Tuning an antibody Fv against an archaeal DUF86 protein

The surface this antibody covers is a mostly helical patch, with some adjoining loop, on a DUF86 domain-containing protein from a Methanosarcinales archaeon. Tryptophans lie there among acidic and basic side chains.

Target sequence: MENDYFRKSVEFLERGKKEYEDGIKERDTIKIREGCEKIFHSFVELSNGILREHGIQLPTNHKERSKVLDTFGLDTTYDWIKERLHDTCYYGEVIDTKWLKKAIDTVEEEINRWRSR

Starting Fv: VH: DVQLQESGPSLVKPSQTLSLTCSVTGDSIFFNSWSWIRKFPGNRLEYMGYVGFEDQTGYNPSLKSRISITRDTSKNQYYLDLNSVTTEDTATYYCANLALDYWGQGTLVTVSA VL: DIVLTQSPATLSVTPGNSVSLSCRASQSVSMDLHWYQQKSHESPRLLIKYISERESGIPSRFRGRGRGTRFRLSINSVETEDFGMYFCQQDKNGKYTFGGGTKLEIK

Structure prediction before any mutation:
């Protein structure tokens, strides 16, 4: 049975992808950037679900989150997803659909992997 | 498929501005980011910079005082201007997308008196 | 800037033998390490993206591996069309640098 964090991760991913795709169609950079941030947050929620399953206290910042995710082999993936979706797309306003698609697909693949356990 | 084609002069005199055009077919340049790269004699590659959405740019710091990358979405083209060239700017210039998986053919530009 | 150091500068090999090319980064590049081939009079060609993902159409004899700061490109059973220049490239934080290249030549 999924905990609430895993359920939230799927909800953020679905909403984020729709907002991103709508932003591309509408040429609306606010929607694109907000989509990127929601997709990043979907991975944050996935990581919260994993940590809660293992009785680990949830981190309060990026550095601590990356560190605790090392136990699950997800620290470099988390850092990379944050760089592309949060730092570059949302805050940096650099938009390249092929470049961002790799990050979006990576988030989706990890969520699906952990859901299908 | 996306195709990129460089055009411009093959010979430029020192102190002049090197100006190149990249024509893109098979996709609109509107949203994505588009790069210039050069290869020096001796096979060293240098990333020069990009132009992207809303004309945002990112330049190699070593070129920042001399480089300008611009675009014209109505022509589906983007451009390189490199000011105050010297013989050290002799290179093959490539246009490419930001992910660097689509490249133009390259154009050799010689800087010589 | 992140410096990528490739070694060796030149690698001589008899076709049919296997080789391994090295790329070392001055600091971690996360997943953002890619490999390019460039033959004479051609544009660079993406071989491997994100450390180990072969680009479409790239033969399986090309394999990438590594993590952190140390990366390798392996070519199993080198073929005559494989000779040329090989470059590693990183784009961490949207900042692009290339290695100095390894020339693969016939022994």
């Amino acid at each position: 049975m999924e905990n609430d964090y895993f359920r939230k991760s799927v909800e953020f991913l679905e909403r984020g992808k729709k907002e991103y795709e709508d932003g591309i169609k509408e040429r609306d950079t606010i929607k694109i950037r907000e989509g990127c941030e929601k997709i990043f947050h979907s991975f944050v929620e996935l990581s919260n679900g994993i940590l809660r399953e293992h009785g680990i206290q949830l981190p309060t910042n990026h550095k601590e989150r990356s560190k605790v995710l090392d136990t699950f082999g997800l620290d470099t993936t988390y850092d990379w997803i944050k760089e592309r979706l949060h730092d570059t797309c949302y805050y940096g306003e650099v938009i390249d659909t092929k470049w961002l698609k790799k990050a979006i697909d990576t988030v989706e693949e990890e969520i699906n992997r952990w859901r299908s356990r | 498929d996306v195709q990129l084609q460089e055009s411009g002069p093959s010979l430029v005199k020192p102190s002049q501005t090197l100006s190149l055009t990249c024509s893109v077919t098979g996709d609109s340049i509107f949203f994505n980011s588009w790069s210039w790269i050069r290869k020096f004699p001796g096979n060293r590659l240098e990333y020069m910079g990009y132009v992207g959405f809303e004309d945002q740019t990112g330049y190699n710091p070593s070129l920042k005082s001399r480089i300008s990358i611009t675009r014209d979405t109505s022509k589906n083209q983007y451009y390189l201007d490199l000011n105050s060239v010297t013989t050290e700017d002799t290179a093959t210039y490539y246009c490419a997308n930001l992910a660097l998986d689509y490249w133009g053919q390259g154009t050799l530009v010689t800087v010589s008196a | 800037d992140i410096v990528l150091t490739q070694s060796p500068a030149t690698l001589s090999v008899t076709p049919g033998n296997s080789v391994s090319l090295s790329c070392r980064a001055s600091q971690s590049v996360s997943m953002d390490l890619h490999w390019y081939q460039q033959k004479s009079h051609e544009s660079p060609r993406l071989l491997i993206k994100y450390i180990s993902e072969r680009e479409s159409g790239i033969p399986s004899r090309f394999r990438g591996r590594g993590r952190g700061t140390r990366f390798r490109l392996s070519i199993n059973s080198v073929e005559t069309e494989d000779f040329g220049m090989y470059f590693c490239q990183q784009d961490k934080n949207g900042k692009y640098t290339f290695g100095g290249g390894t020339k693969l030549e016939i022994k």

All structures and outcomes here are model predictions, not experimental findings. Numbering runs sequentially along each chain. Binder residues carry VH or VL, and unprefixed residues belong to the target.

At the outset, VH meets the target around I24 to I32 and E93 to W99, while VL gathers around W80, E83 and R84. Each variant is built from and compared with the parent, the best design so far.

Problem: What happens when VH N32S in CDR-H1 is paired with VL Y50D in CDR-L2?

Solution: Predicted affinity is far lower, and the complex cannot be placed reliably. In the parent, VH N32 hydrogen-bonds to T97, and VL Y50 lies against W80, R84 and K102. Shorter side chains probably give up these contacts, though either mutation could be responsible.

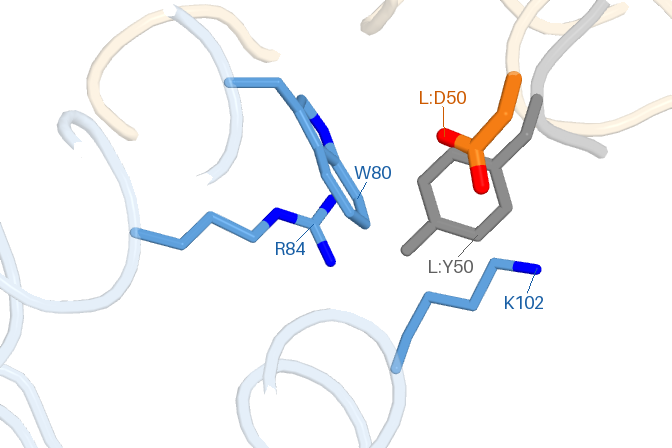
VL Y50D is shown near W80, R84 and K102, with the old side chain gray, the new one orange and target residues blue. Each close-up shows one of several predicted models, with close polar atoms joined by dashes; some don't hold up in repeat predictions, and the text doesn't count them.

Problem: How does a variant with VH Y102R, VL D32K and VL G94R fare?

Solution: It has far lower predicted affinity and no dependable binding pose. VH Y102 and VL G94 only graze the target in the parent, whereas VL D32 forms a salt bridge with R84. Lysine there may repel R84, but all three mutations add positive charge.

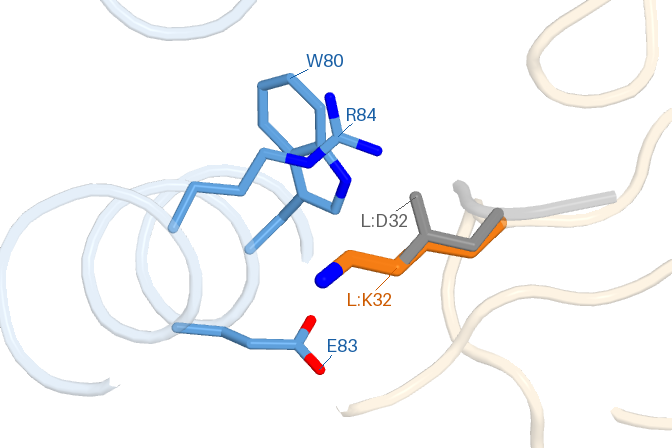
VL D32K is shown near W80, E83 and R84, with the variant laid onto the parent's pose.

Problem: What comes of VH F31T in CDR-H1 with VH L98S in CDR-H3?

Solution: Predicted affinity is about the same, so the parent stays. VH F31 rests against I24, R27 and I32, and VH L98 against D96 and W99. Their small polar replacements hardly reach the target, suggesting that neither large side chain is essential.

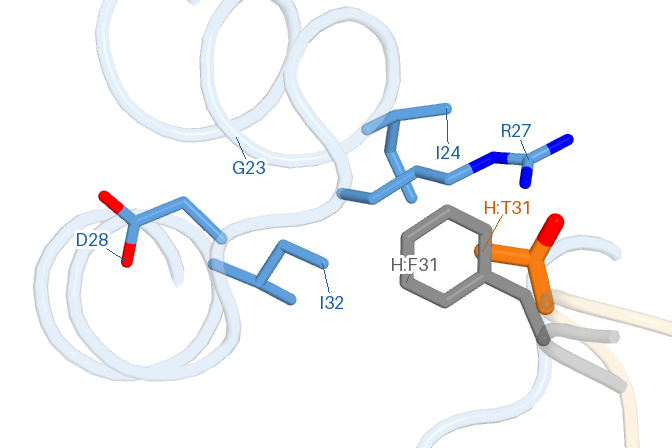
VH F31T is shown with G23, I24, R27, D28 and I32.

Problem: What does VL D32S, in CDR-L1, do alone?

Solution: Predicted affinity is far higher, and this variant becomes the parent. The aspartate bonds to W80 and pairs with R84, but sits close to negatively charged E83. Serine hydrogen-bonds to both W80 and R84 without a charge. Relief of repulsion probably outweighs losing the salt bridge, along with the bonds from VL Y50 to R84 and VL D91 to W99.

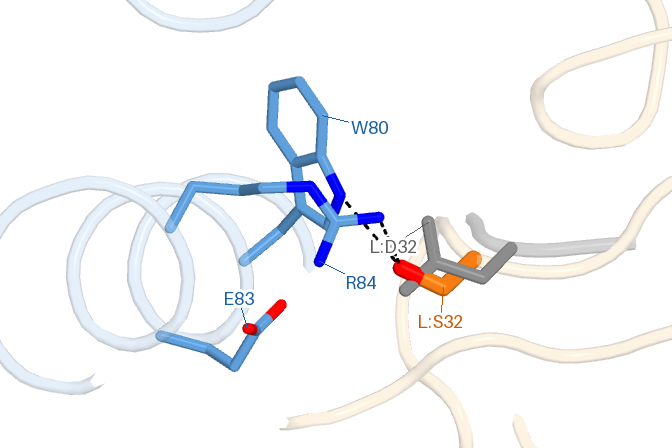
VL D32S is shown with W80, E83 and R84.

Problem: What follows from VL S32H together with VL G94A in CDR-L3?

Solution: The pair gives lower predicted affinity. Histidine keeps the bond to R84 but presses against W80 and E83, without serine's hydrogen bond to W80. Alanine adds contact with W99, while VL S30 loses W80. The larger ring may fit poorly, though its effect is not isolated.

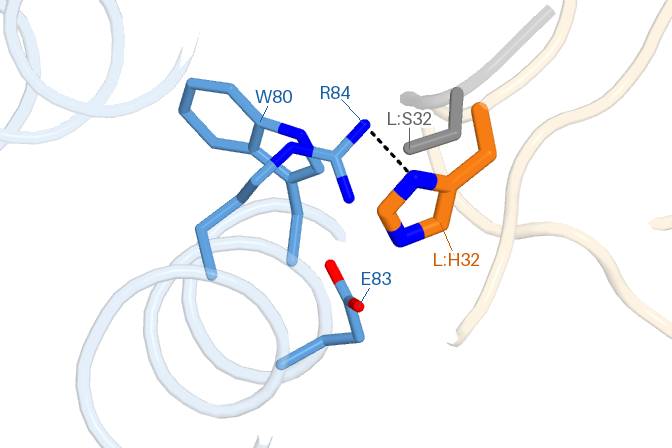
VL S32H is shown with W80, E83 and R84.

Problem: How does VH N32R compare with the parent?

Solution: Its predicted affinity is lower. Asparagine nestles against D96 and hydrogen-bonds to the backbone and side chain of T97, whereas arginine lies along K98. A new backbone bond between VH F31 and T97 apparently does not replace what the compact amide provides.

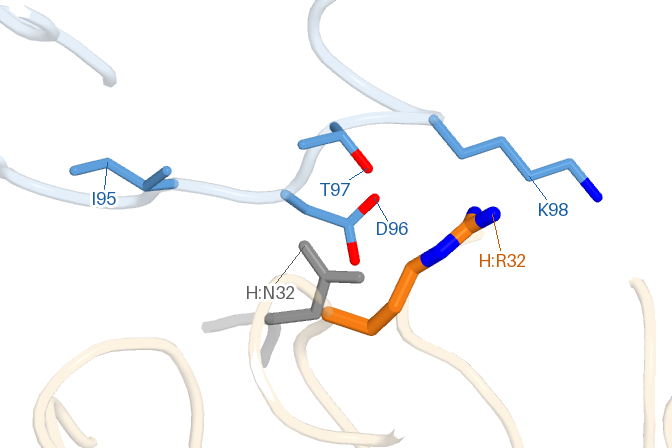
VH N32R is shown with I95, D96, T97 and K98.

Problem: What if VH Q56N in CDR-H2 accompanies VL D91S in CDR-L3?

Solution: Predicted affinity ends up far lower. The shorter VH amide moves its backbone hydrogen bond from G92 to E93. VL S91 gives up the salt bridge to R84 and the contact with W99, and VL S32 also lets go of R84. Leaving that arginine without these partners is a plausible cause, although the mutations are not separated.

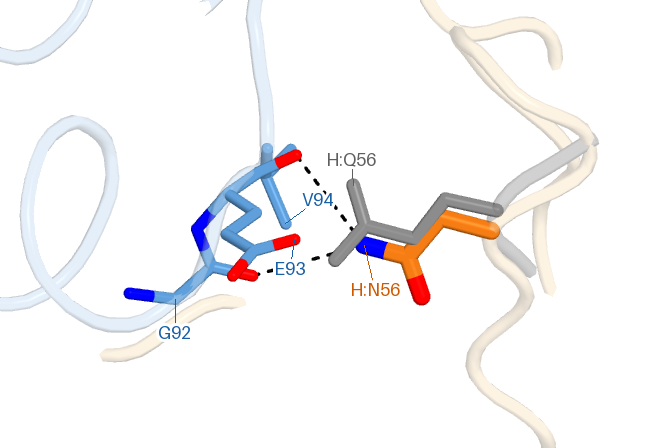
VH Q56N is shown with G92, E93 and V94.

Problem: What is the effect of VL G94M?

Solution: Predicted affinity barely moves, and the parent is retained. Methionine settles against T88 and W99, which glycine only skims, and VL Y50 takes over from VL S32 in bonding to R84. The extra contact brings no evident benefit.

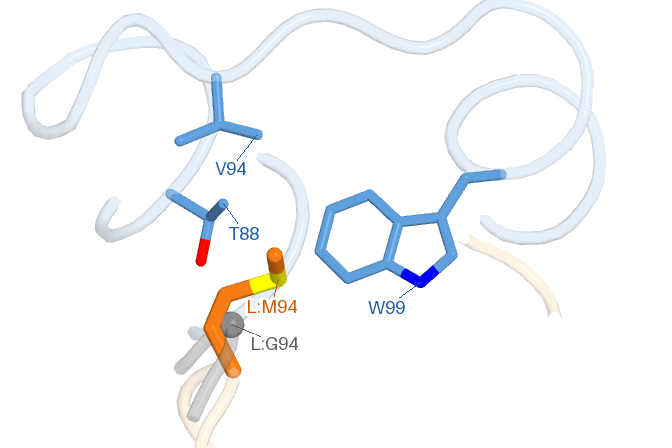
VL G94M is shown with T88, V94 and W99.

Problem: How do VL S30D, VL M31N and VL K92F behave together?

Solution: They yield far lower predicted affinity. Both CDR-L1 positions still touch W80, and the phenylalanine makes little contact. Across the interface, VH N32 loses its contact with D96 and its bond to the T97 side chain, and VH S33 its bond to I95. An added acid near D79, or a polar neighbor for W80, may be unfavorable.

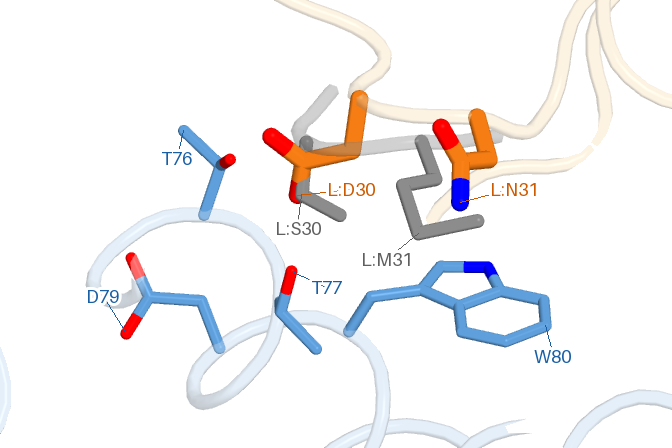
VL S30D and VL M31N are shown with T76, T77, D79 and W80.

Problem: What results from VH F31W with VL M31T?

Solution: Predicted affinity is far lower. Tryptophan keeps I24 and adds R27, while threonine swaps methionine's nonpolar contact with W80 for a hydrogen bond. Taken with the variant containing VL M31N, this suggests that W80 prefers a hydrophobic partner here, though the bulkier VH ring could also matter.

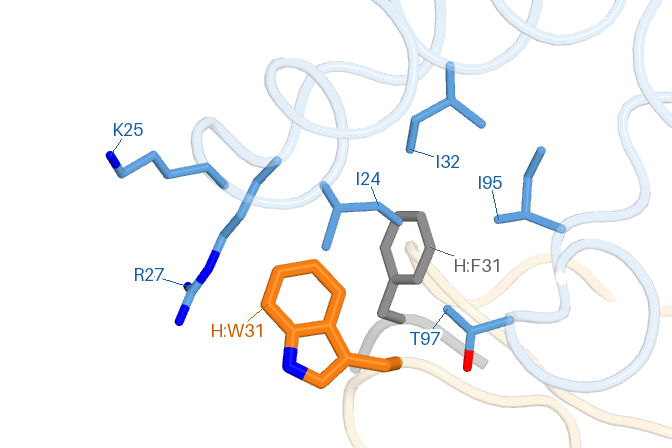
VH F31W is shown with I24, K25, R27, I32, I95 and T97.

Problem: Where does VH F53R, in CDR-H2, leave the design?

Solution: It leaves predicted affinity lower. Either side chain leans on T29, so the local contacts offer little explanation. Farther away, VH N32 gains contact with T97 and VL S32 loses its bond to R84.

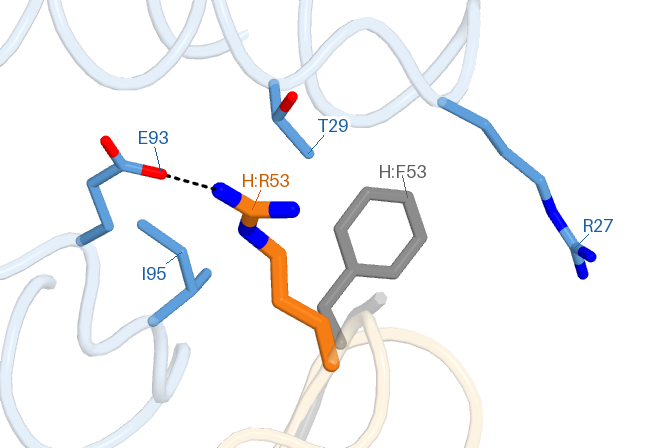
VH F53R is shown with R27, T29, E93 and I95.

Problem: What happens with VH F31L, VL S30T and VL M31L?

Solution: Predicted affinity is higher, and all three pass into the new parent. VH L31 keeps I24 and adds R27. VL T30 and VL L31 both stay on W80 while reaching D79 and T76, respectively. These branched side chains may fit the surface more closely, but none can be credited alone.

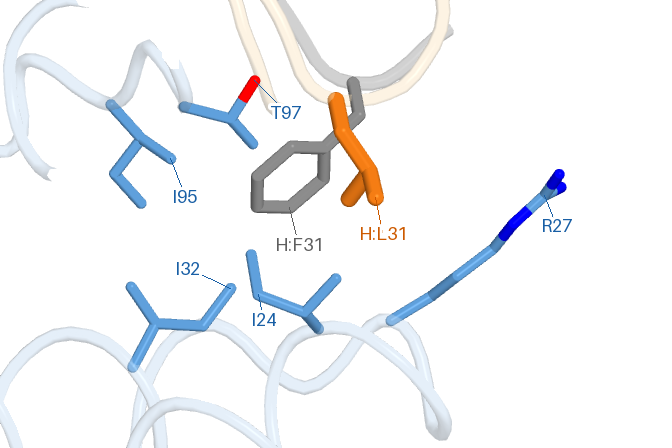
VH F31L is shown with I24, R27, I32, I95 and T97.

Problem: What does VH F30Y do in CDR-H1?

Solution: Predicted affinity is essentially unchanged, and phenylalanine stays. Both rings lie against R27, and the added hydroxyl finds no evident partner.

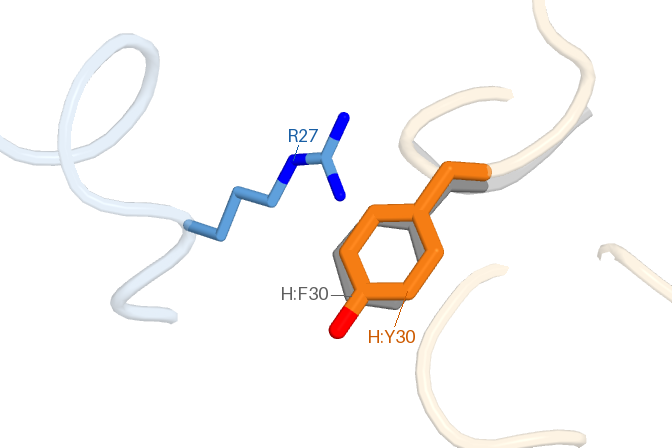
VH F30Y is shown with R27.

Problem: How does the design respond to VH S33V with VH L98G?

Solution: Higher predicted affinity makes this the next parent. Serine's hydrogen bond to the I95 backbone gives way to one from valine's backbone to D96. Glycine largely withdraws from D96 and W99, and VH L31 loses R27, but VH N32 closes on T97 and VL K92 on E83. Less bulk may let the loops settle differently, although the two contributions are unresolved.

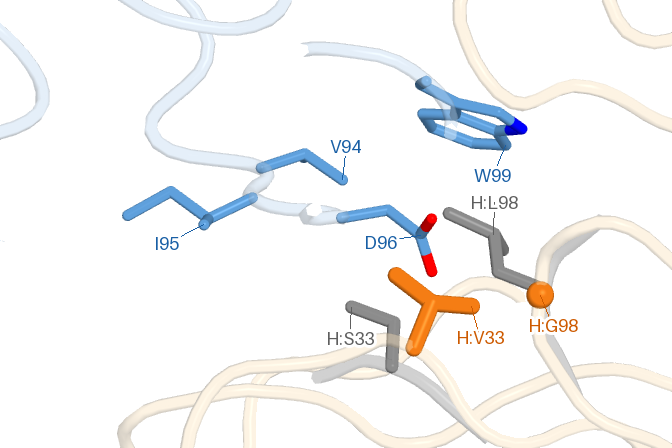
VH S33V and VH L98G are shown with V94, I95, D96 and W99.

Problem: What comes of combining VH F53S with VH Y102P?

Solution: Predicted affinity holds level, and neither is kept. Serine mostly leaves T29, but neighboring VH E54 moves against it, perhaps compensating. Proline, like tyrosine, only brushes K98, while the backbone of VH D101 gains a bond to that lysine.

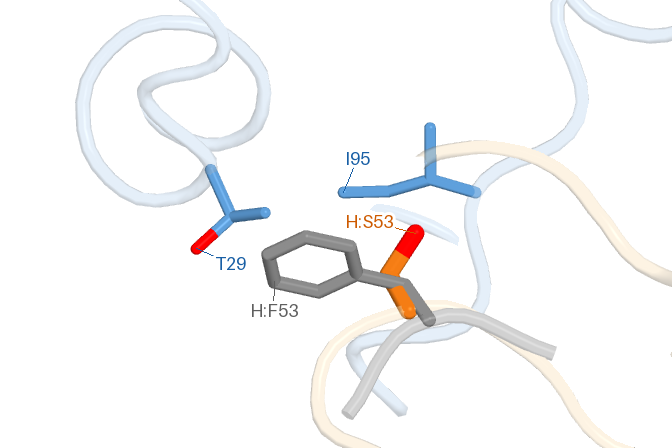
VH F53S is shown with T29 and I95.

Problem: How does VH A99D, in CDR-H3, fare?

Solution: There is no real change in predicted affinity, so alanine remains. Both residues sit against K98, and aspartate forms no salt bridge despite the opposite charge.

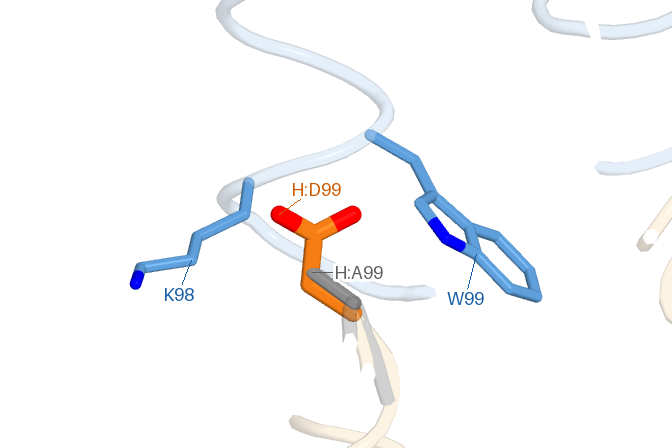
VH A99D is shown with K98 and W99.

Problem: What is the effect of VL E53D in CDR-L2?

Solution: Predicted affinity is similar, and the parent stands. The shorter acid preserves the salt bridge with K102, suggesting that either length serves.

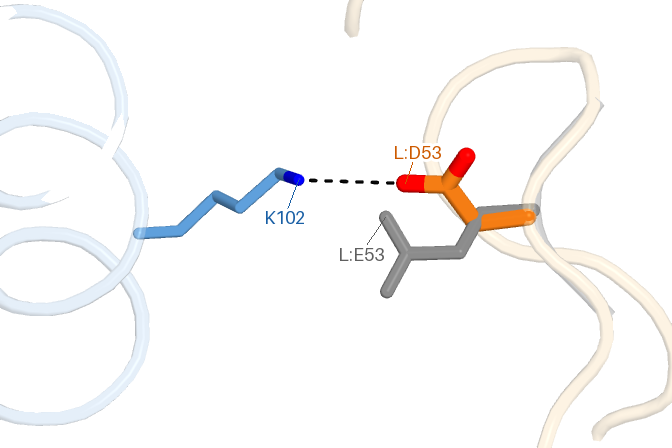
VL E53D is shown with K102.

Problem: What do VH N32G, VH Q56E and VL Y96K do together?

Solution: This variant's predicted affinity is far lower. Glycine loses the hydrogen bonds to T97, glutamate loses the bond to the backbone of acidic E93, and lysine abandons tyrosine's contact with W99. Any of these losses could contribute.

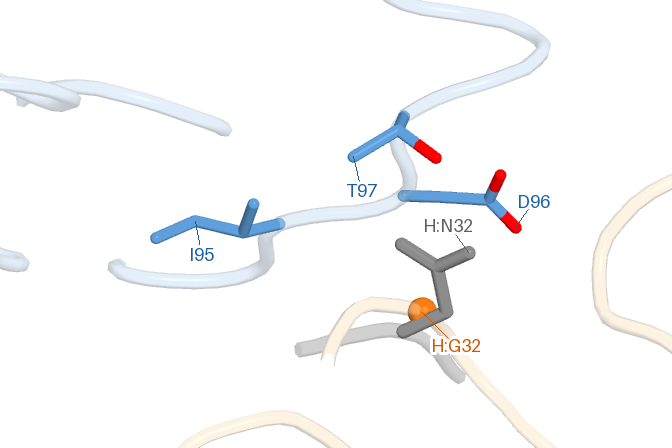
VH N32G is shown with I95, D96 and T97.

The best design carries VH F31L, VH S33V, VH L98G, VL S30T, VL M31L and VL D32S. Its predicted affinity is far higher than the starting design's, and its interface is modelled with confidence.

Final Fv: VH: DVQLQESGPSLVKPSQTLSLTCSVTGDSIFLNVWSWIRKFPGNRLEYMGYVGFEDQTGYNPSLKSRISITRDTSKNQYYLDLNSVTTEDTATYYCANGALDYWGQGTLVTVSA VL: DIVLTQSPATLSVTPGNSVSLSCRASQSVTLSLHWYQQKSHESPRLLIKYISERESGIPSRFRGRGRGTRFRLSINSVETEDFGMYFCQQDKNGKYTFGGGTKLEIK

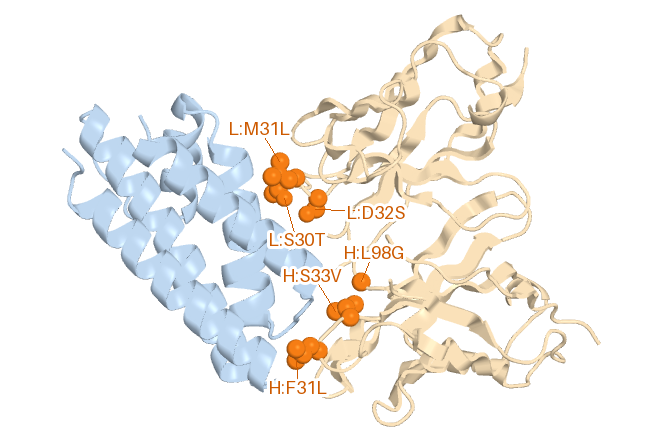
The whole final complex is shown with the target pale blue, the binder pale orange and side chains that differ from the start as orange spheres.

For this target, the predictions most clearly favor a small, neutral hydrogen-bonding residue at VL 32, where it can serve W80 and R84 without repelling E83. They also favor asparagine at VH 32, bonded to T97. Evidence from combined mutations supports an acid at VL 91 for R84, threonine and leucine at VL 30 and VL 31 around W80, tyrosines at VL 50 and VL 96 against the tryptophans, and valine at VH 33 paired with glycine at VH 98.

The predictions allow some freedom at VH 30, VH 31, VH 99, VL 53 and VL 94, and added contact alone does not ensure a gain. They disfavor arginine at VH 32 or VH 53 and, less certainly, large side chains at VL 32 or polar ones at VL 31.